# Mutating a minibinder against glutaredoxin

Target, glutaredoxin: MMTMNDKEKIENIIKSDEVVVFMKGTPDFPQCGFSANVIGILNYFNIKFTSFNVLEDNLVREGIKNYSNWPTIPQIYIKKEFVGGCDILRELAENGEIEDLFQKHNITYQVKKN

Starting binder: GKEKIEEILKEIEELIKKYGLEPQDAVYVMLMKAGDVGIEAAKEFIKKMSDEEKEELKEYLASLPGEPMKELLEWLKKQ

Predicted complex (target, then binder):
């Protein structure tokens, strides 16, 4: 199912930043509504993150699901820990718990007032 | 018009081949391309979907913000 080479590549991507998002498309051009929603939430809090476009690497696209034991994209990792996908991040934002998540991991964020 | 709708449908089929887009993601991409024309292209695409795919699409659209998603969902419920 997942080779040692695939696992190593995934772990290197996860290590590339404090916040890493596996998504369909890019932050400027999301190719999936759930991916777009995650990016919108992170941008609202001015989170610094790195994204990986799984549409360009099918081995990573399928491998990340096995790695996290989570069946869907997007997937968010904070300091190497899998946090969840779109549903979880949206729920945390709606419940007012998402700042606690950033604080728990010592992630710099801002709340924009428009 | 009709020619623009056909153009969008051809482009989405190419993206499906290139990236292996799921049907619901293809619908999302069409909705983001150009307002009413994107919605009309999505409706034509949906006519070819299975009943199971249409039910999954309803849940997908219901879970996303935005007027194009709401408009398409309302149309889909009437089909």
């Amino acid at each position: 199912m997942m080779t040692m080479n695939d696992k190593e590549k995934i772990e290197n991507i996860i290590k590339s930043d404090e916040v890493v998002v596996f998504m369909k498309g890019t932050p400027d051009f999301p190719q999936c509504g759930f991916s777009a929603n995650v990016i919108g939430i992170l941008n609202y809090f001015n989170i610094k993150f790195t994204s990986f476009n799984v549409l360009e690497d099918n081995l990573v696209r399928e491998g990340i699901k096995n790695y996290s034991n989570w069946p869907t994209i997007p997937q968010i990792y904070i300091k190497k820990e899998f946090v969840g996908g779109c549903d979880i991040l949206r729920e945390l934002a709606e419940n007012g718990e998402i700042e606690d998540l950033f604080q728990k991991h010592n992630i710099t964020y801002q709340v924009k007032k428009n | 018009g009709k020619e623009k709708i056909e153009e969008i449908l051809k482009e989405i089929e190419e993206l499906i081949k290139k990236y292996g887009l799921e049907p619901q993601d293809a619908v999302y991409v069409m909705l983001m391309k150009a307002g009413d024309v994107g919605i009309e292209a999505a409706k034509e695409f949906i006519k070819k979907m299975s009943d199971e795919e249409k039910e999954e699409l309803k849940e997908y659209l219901a879970s996303l913000p935005g007027e194009p998603m709401k408009e398409l969902l309302e149309w889909l419920k009437k089909q």

All structures and outcomes were predicted by computation, and none was measured experimentally.

## Binder helix 4 and the loops

Round 1 applied Y60V+S63V to the starting design, the first reference. In binder helix 4, Tyr60 had packed against target Phe34 and hydrogen-bonded to the Gly33 backbone, while Ser63 had a backbone hydrogen bond to target Arg90. The variant was predicted to perform on par with the reference and was not kept. Both valines touched Phe34, so added nonpolar contact may have offset the lost hydrogen bonds.

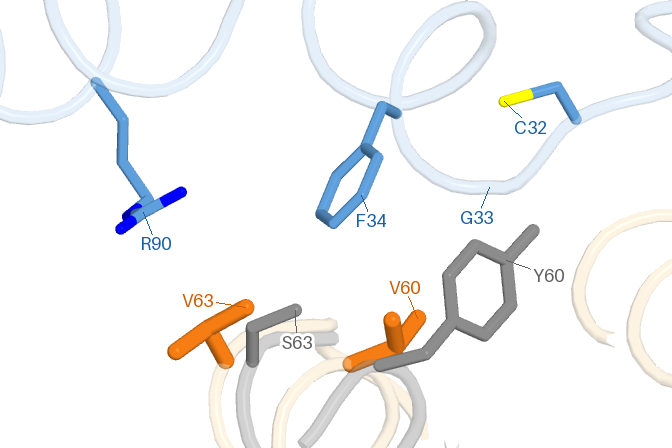
Y60V+S63V beside target Gly33, Phe34 and Arg90, with old side chains gray, new ones orange and target residues blue. Only one of the repeated predictions is pictured each time, with dashes for its possible hydrogen bonds; only those that persist from model to model count as bonds in the text.

Round 2 tried G20D+S63A. The binder's loop residue Gly20 and Ser63 had made backbone hydrogen bonds to target Arg61 and Arg90, respectively. Predicted binding improved, and the variant became the reference. Both bonds persisted, Ala63 packed against target Phe34, and binder Tyr19 gained a hydrogen bond to target Glu56. Alanine plausibly suited the helix and its aromatic neighbor, although neither mutation was tested alone.

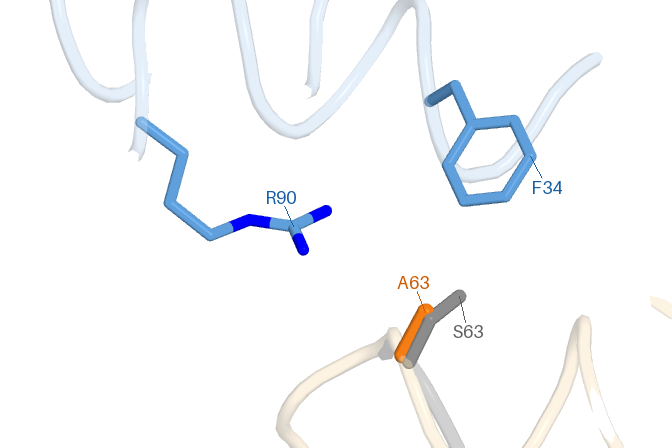
S63A beside target Phe34 and Arg90.

Round 3 introduced Y60G+A63S, replacing residues that both rested on target Phe34. Modeling suggested a large loss of affinity. Gly60 and Ser63 only grazed Phe34, and Tyr19 lost its bond to target Glu56, although binder Tyr28 reached target Ala36. Glycine probably left Phe34 poorly covered and loosened the helix.

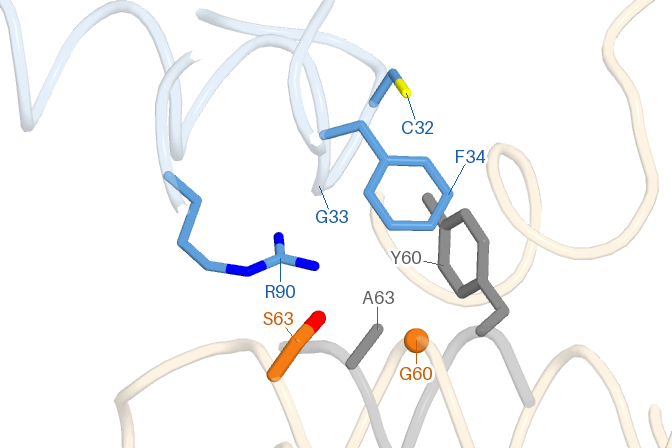
Y60G+A63S beside target Gly33, Phe34 and Arg90.

Round 4 combined L15M+I46V+P65K. Leu15 in helix 1 had brushed target Gln31, loop residue Pro65 had brushed target Asn37, and Ile46 in helix 3 had no lasting target contact. The variant was predicted to outperform the reference and replaced it. Met15 still only brushed Gln31, Val46 and Lys65 made no stable contact, and Tyr19 lost its bond to target Glu56. The contacts did not explain the gain.

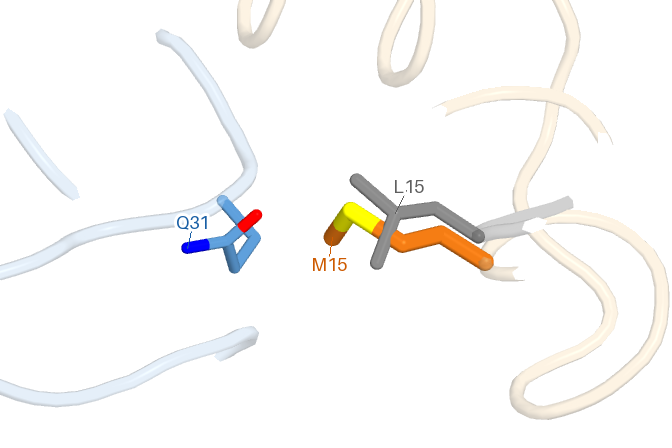
L15M beside target Gln31.

## Around target Phe34 and Leu55

Round 5 tested Y60S+A63D, at the binder positions that covered target Phe34 and bonded to Gly33 and Arg90. Computed binding was severely impaired. Ser60 scarcely reached Phe34 and lost the Gly33 bond. Asp63 formed a salt bridge with target Arg90 but also lay near target Asp87. Lost packing and repulsion between the carboxylates may have outweighed the bridge.

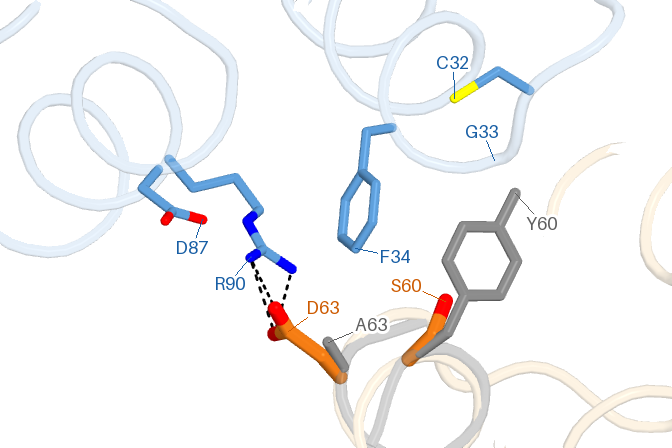
Y60S+A63D beside target Phe34, Asp87 and Arg90.

Round 6 made Y19L+L64M. Tyr19 in helix 1 had leaned on target Leu55, with a backbone hydrogen bond to Arg61, and Leu64 in helix 4 had covered target Gly33 and Phe34. The models indicated a steep drop in affinity. Both replacements kept the same partners, so the contacts offered no explanation, though a poorer fit in shape was possible.

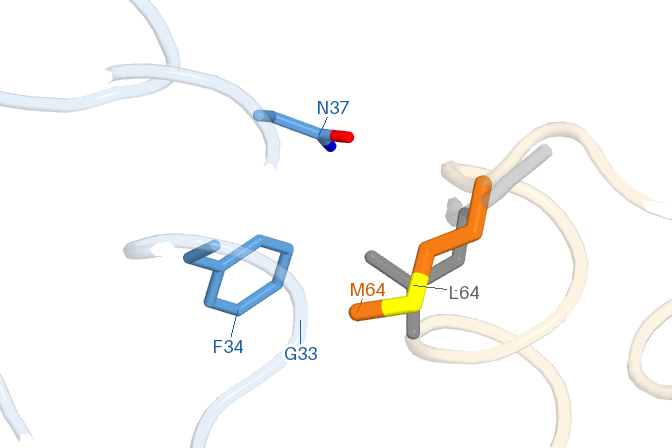
L64M beside target Gly33, Phe34 and Asn37.

Round 7 brought Y60F+L64V to residues that both contacted target Gly33 and Phe34. The variant was expected to perform far worse than the reference. Val64 retained leucine's partners, and Phe60 still met Phe34 but had no hydroxyl to offer the Gly33 backbone. That loss may have mattered here, although round 1 had tolerated it alongside Val63.

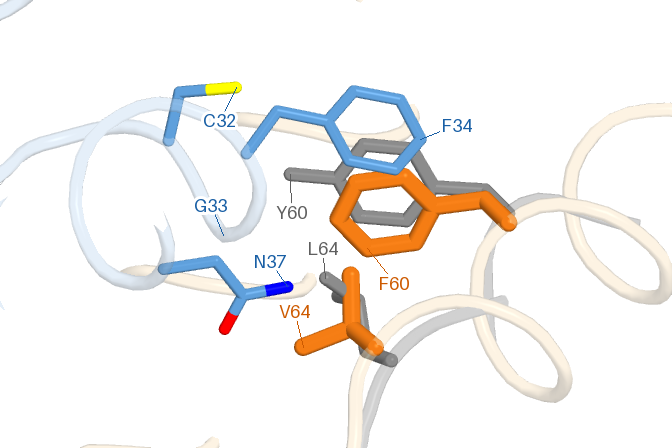
Y60F+L64V beside target Gly33, Phe34 and Asn37.

Round 8 tried D25I+Y60L+A63Y. Asp25 in binder helix 2 had formed a salt bridge with target Lys24 and touched Cys32, while Tyr60 and Ala63 lay against target Phe34. Predicted binding was greatly weakened, and the binder could not be placed reliably. Isoleucine could not pair with lysine, and a tyrosine in place of alanine may have crowded the interface.

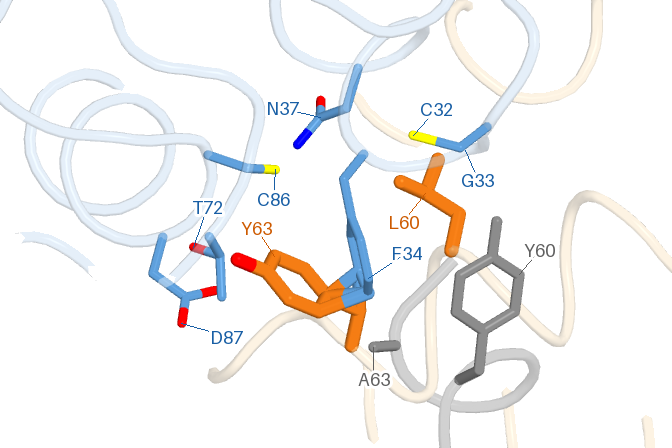
Y60L+A63Y with target residues including Phe34, Thr72, Cys86 and Asp87.

## Binder helix 2 and the preceding loop

Round 9 placed Y28W+V29A in helix 2, where Tyr28 had lain across target Gln31, Cys32 and Gly33, and Val29 against Gln31. Modeling suggested that the binder lost affinity. Trp28 additionally reached target Pro30 and Ala36, while Ala29 lost steady contact. Either the broader ring fitted less well, or it could not make up for the missing valine.

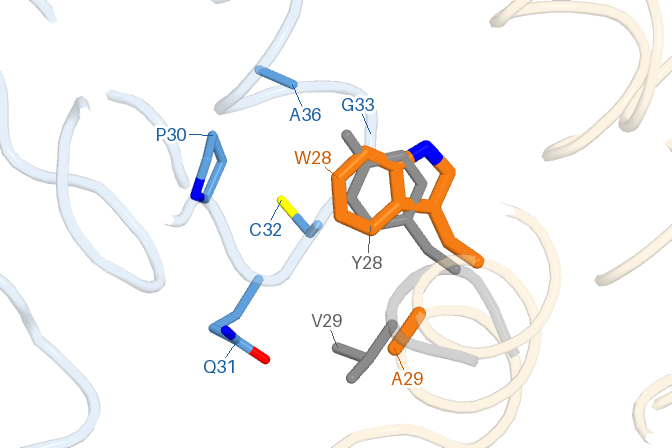
Y28W+V29A beside target Pro30, Gln31, Cys32, Gly33 and Ala36.

Round 10 introduced E22G+Y60N. The binder's loop residue Glu22 had only skimmed target Lys24 and Arg61, whereas Tyr60 engaged target Gly33 and Phe34. The variant was predicted to fall far below the reference, and no dependable binding orientation emerged. A small polar amide probably suited Phe34 poorly, and glycine may have made the loop too flexible.

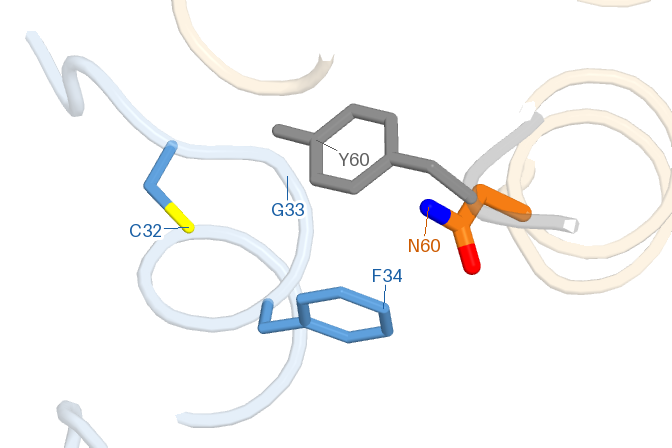
Y60N beside target Cys32, Gly33 and Phe34.

Round 11 tested E22D+Y28K, shortening the peripheral Glu22 and replacing the ring that covered target Gln31 through Gly33. Binding was heavily impaired in the models, which gave no trustworthy arrangement of the complex. A flexible, charged lysine was probably a poor substitute for a flat ring on this uncharged stretch.

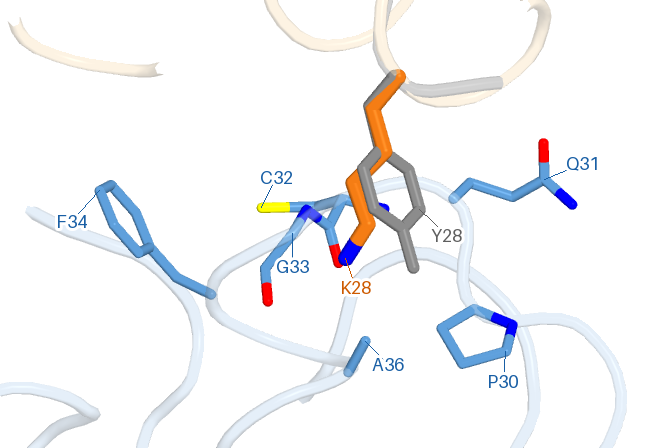
Y28K laid onto the reference's pose, beside target Gln31, Cys32 and Gly33.

Round 12 combined Y19F+Y28K+L64W, changing residues that had rested on target Leu55, Gln31 through Gly33, and Gly33 and Phe34, respectively. Computed affinity fell sharply, and the binder's placement was again uncertain. Lys28 was a suspect shared with round 11, but the bulky Trp64 or the missing Tyr19 hydroxyl could also have contributed.

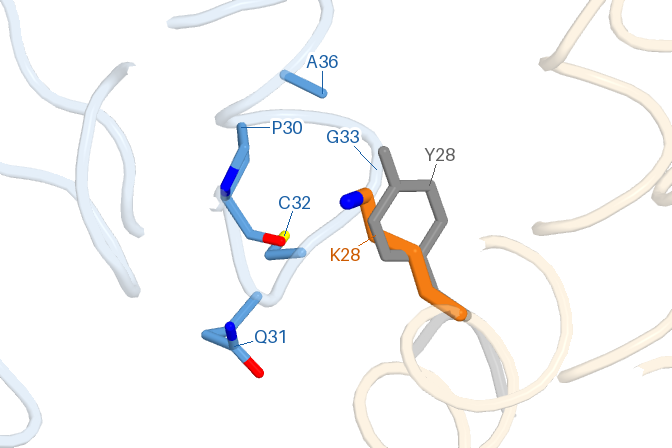
Y28K overlaid on the reference's pose, with target Pro30 through Gly33 and Ala36.

## The end of binder helix 4 and the charged contacts

Round 13 made L64V+K65R. Leu64 had packed against target Gly33 and Phe34, while Lys65 had no steady partner. The variant was predicted to perform better and became the reference. Val64 kept the packing and added a backbone hydrogen bond to target Asn37. Arg65 formed a salt bridge with target Glu94 and lay against target Arg90 despite their like charges, as flat guanidinium groups can. Since L64V had also appeared in round 7, arginine was a plausible source of the gain and Y60F of that earlier loss, though neither was isolated.

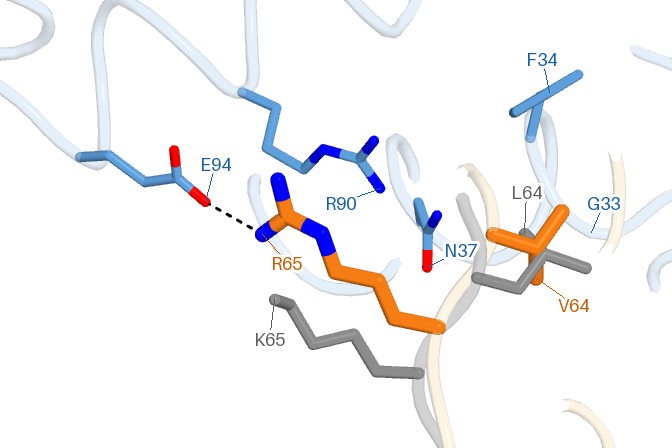
L64V+K65R beside target Phe34, Asn37, Arg90 and Glu94.

Round 14 tried D25N+Y60V. Asp25 had paired with target Lys24, and Tyr60 with target Gly33 and Phe34. Predicted binding was badly impaired, with no reliable docking geometry. Val60 had been tolerated in round 1, which pointed toward the neutralized Asp25, but that earlier variant also carried Val63.

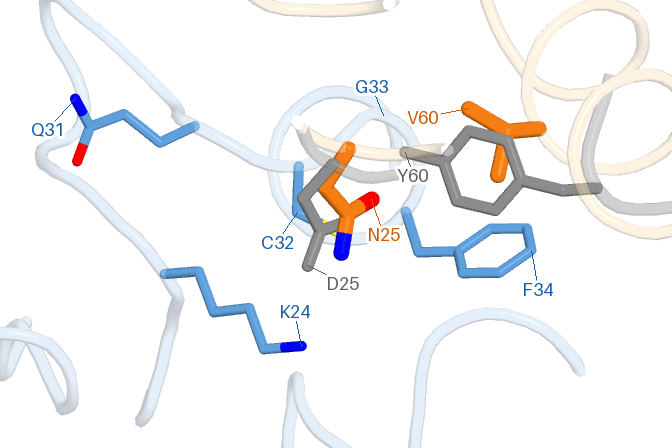
D25N+Y60V beside target Lys24, Cys32, Gly33 and Phe34.

Round 15 introduced Y19D+D25N+R65N. Tyr19 had packed against target Leu55, while Asp25 and Arg65 formed salt bridges with target Lys24 and Glu94. Modeling suggested that the binder lost much of its affinity. It shifted on the target, both bridges vanished, and binder Leu21 left Leu55, although Asp19 still touched that leucine. Lost charge pairing and a carboxylate on a nonpolar patch were likely causes.

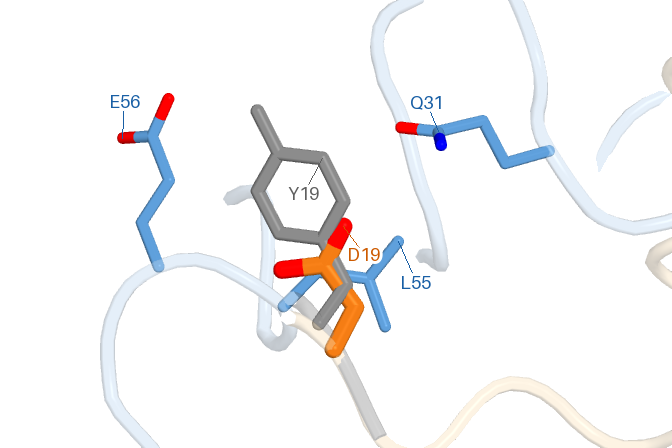
Y19D beside target Gln31, Leu55 and Glu56.

Round 16 tested D20N+V64P. Asp20 and Val64 had made backbone hydrogen bonds to target Arg61 and Asn37, and Val64 also covered target Gly33 and Phe34. The variant was expected to perform far worse than the reference, and no convincing complex emerged. Proline, which lacks an amide hydrogen, may have distorted the end of helix 4.

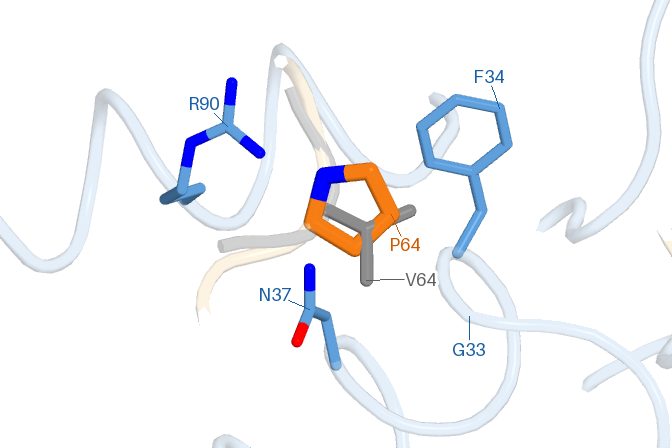
V64P beside target Gly33, Phe34, Asn37 and Arg90.

## The whole interface

The best design came from round 13 and carried L15M+G20D+I46V+S63A+L64V+P65R. It was predicted to bind far better than the start, with a confidently modeled interface.

Final binder: GKEKIEEILKEIEEMIKKYDLEPQDAVYVMLMKAGDVGIEAAKEFVKKMSDEEKEELKEYLAAVRGEPMKELLEWLKKQ

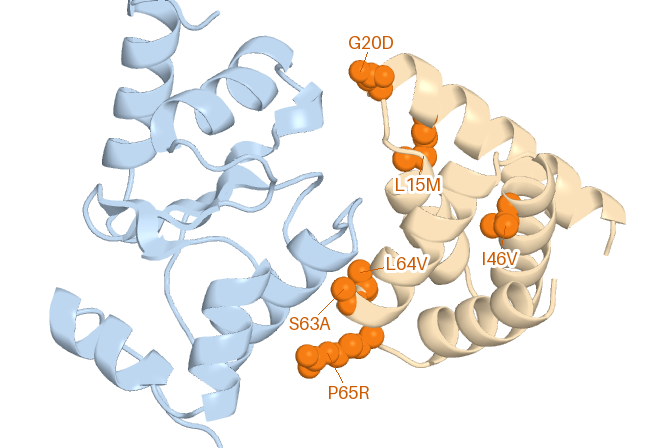
The final complex, with the target pale blue, the binder pale orange and side chains that differ from the start as orange spheres.

The predictions favored covering target Gly33 and Phe34 with a hydrogen-bonding Tyr60 and compact, nonpolar Ala63 and Val64. Binder Tyr28 and Val29 supplied aromatic and aliphatic packing around target Gln31, as Tyr19 and Leu21 did on target Leu55, next to backbone bonds to target Arg61. Complementary charges completed the preferred interface, with binder Asp25 facing target Lys24 and binder Arg65 facing target Glu94.

The models disfavored variants with glycine or small polar residues at binder position 60, lysine at 28, an uncharged residue at 25, a replacement for Tyr19, aspartate or tyrosine at 63, or methionine, tryptophan or proline at 64. Because every round combined mutations, these preferences for individual positions remained inferences.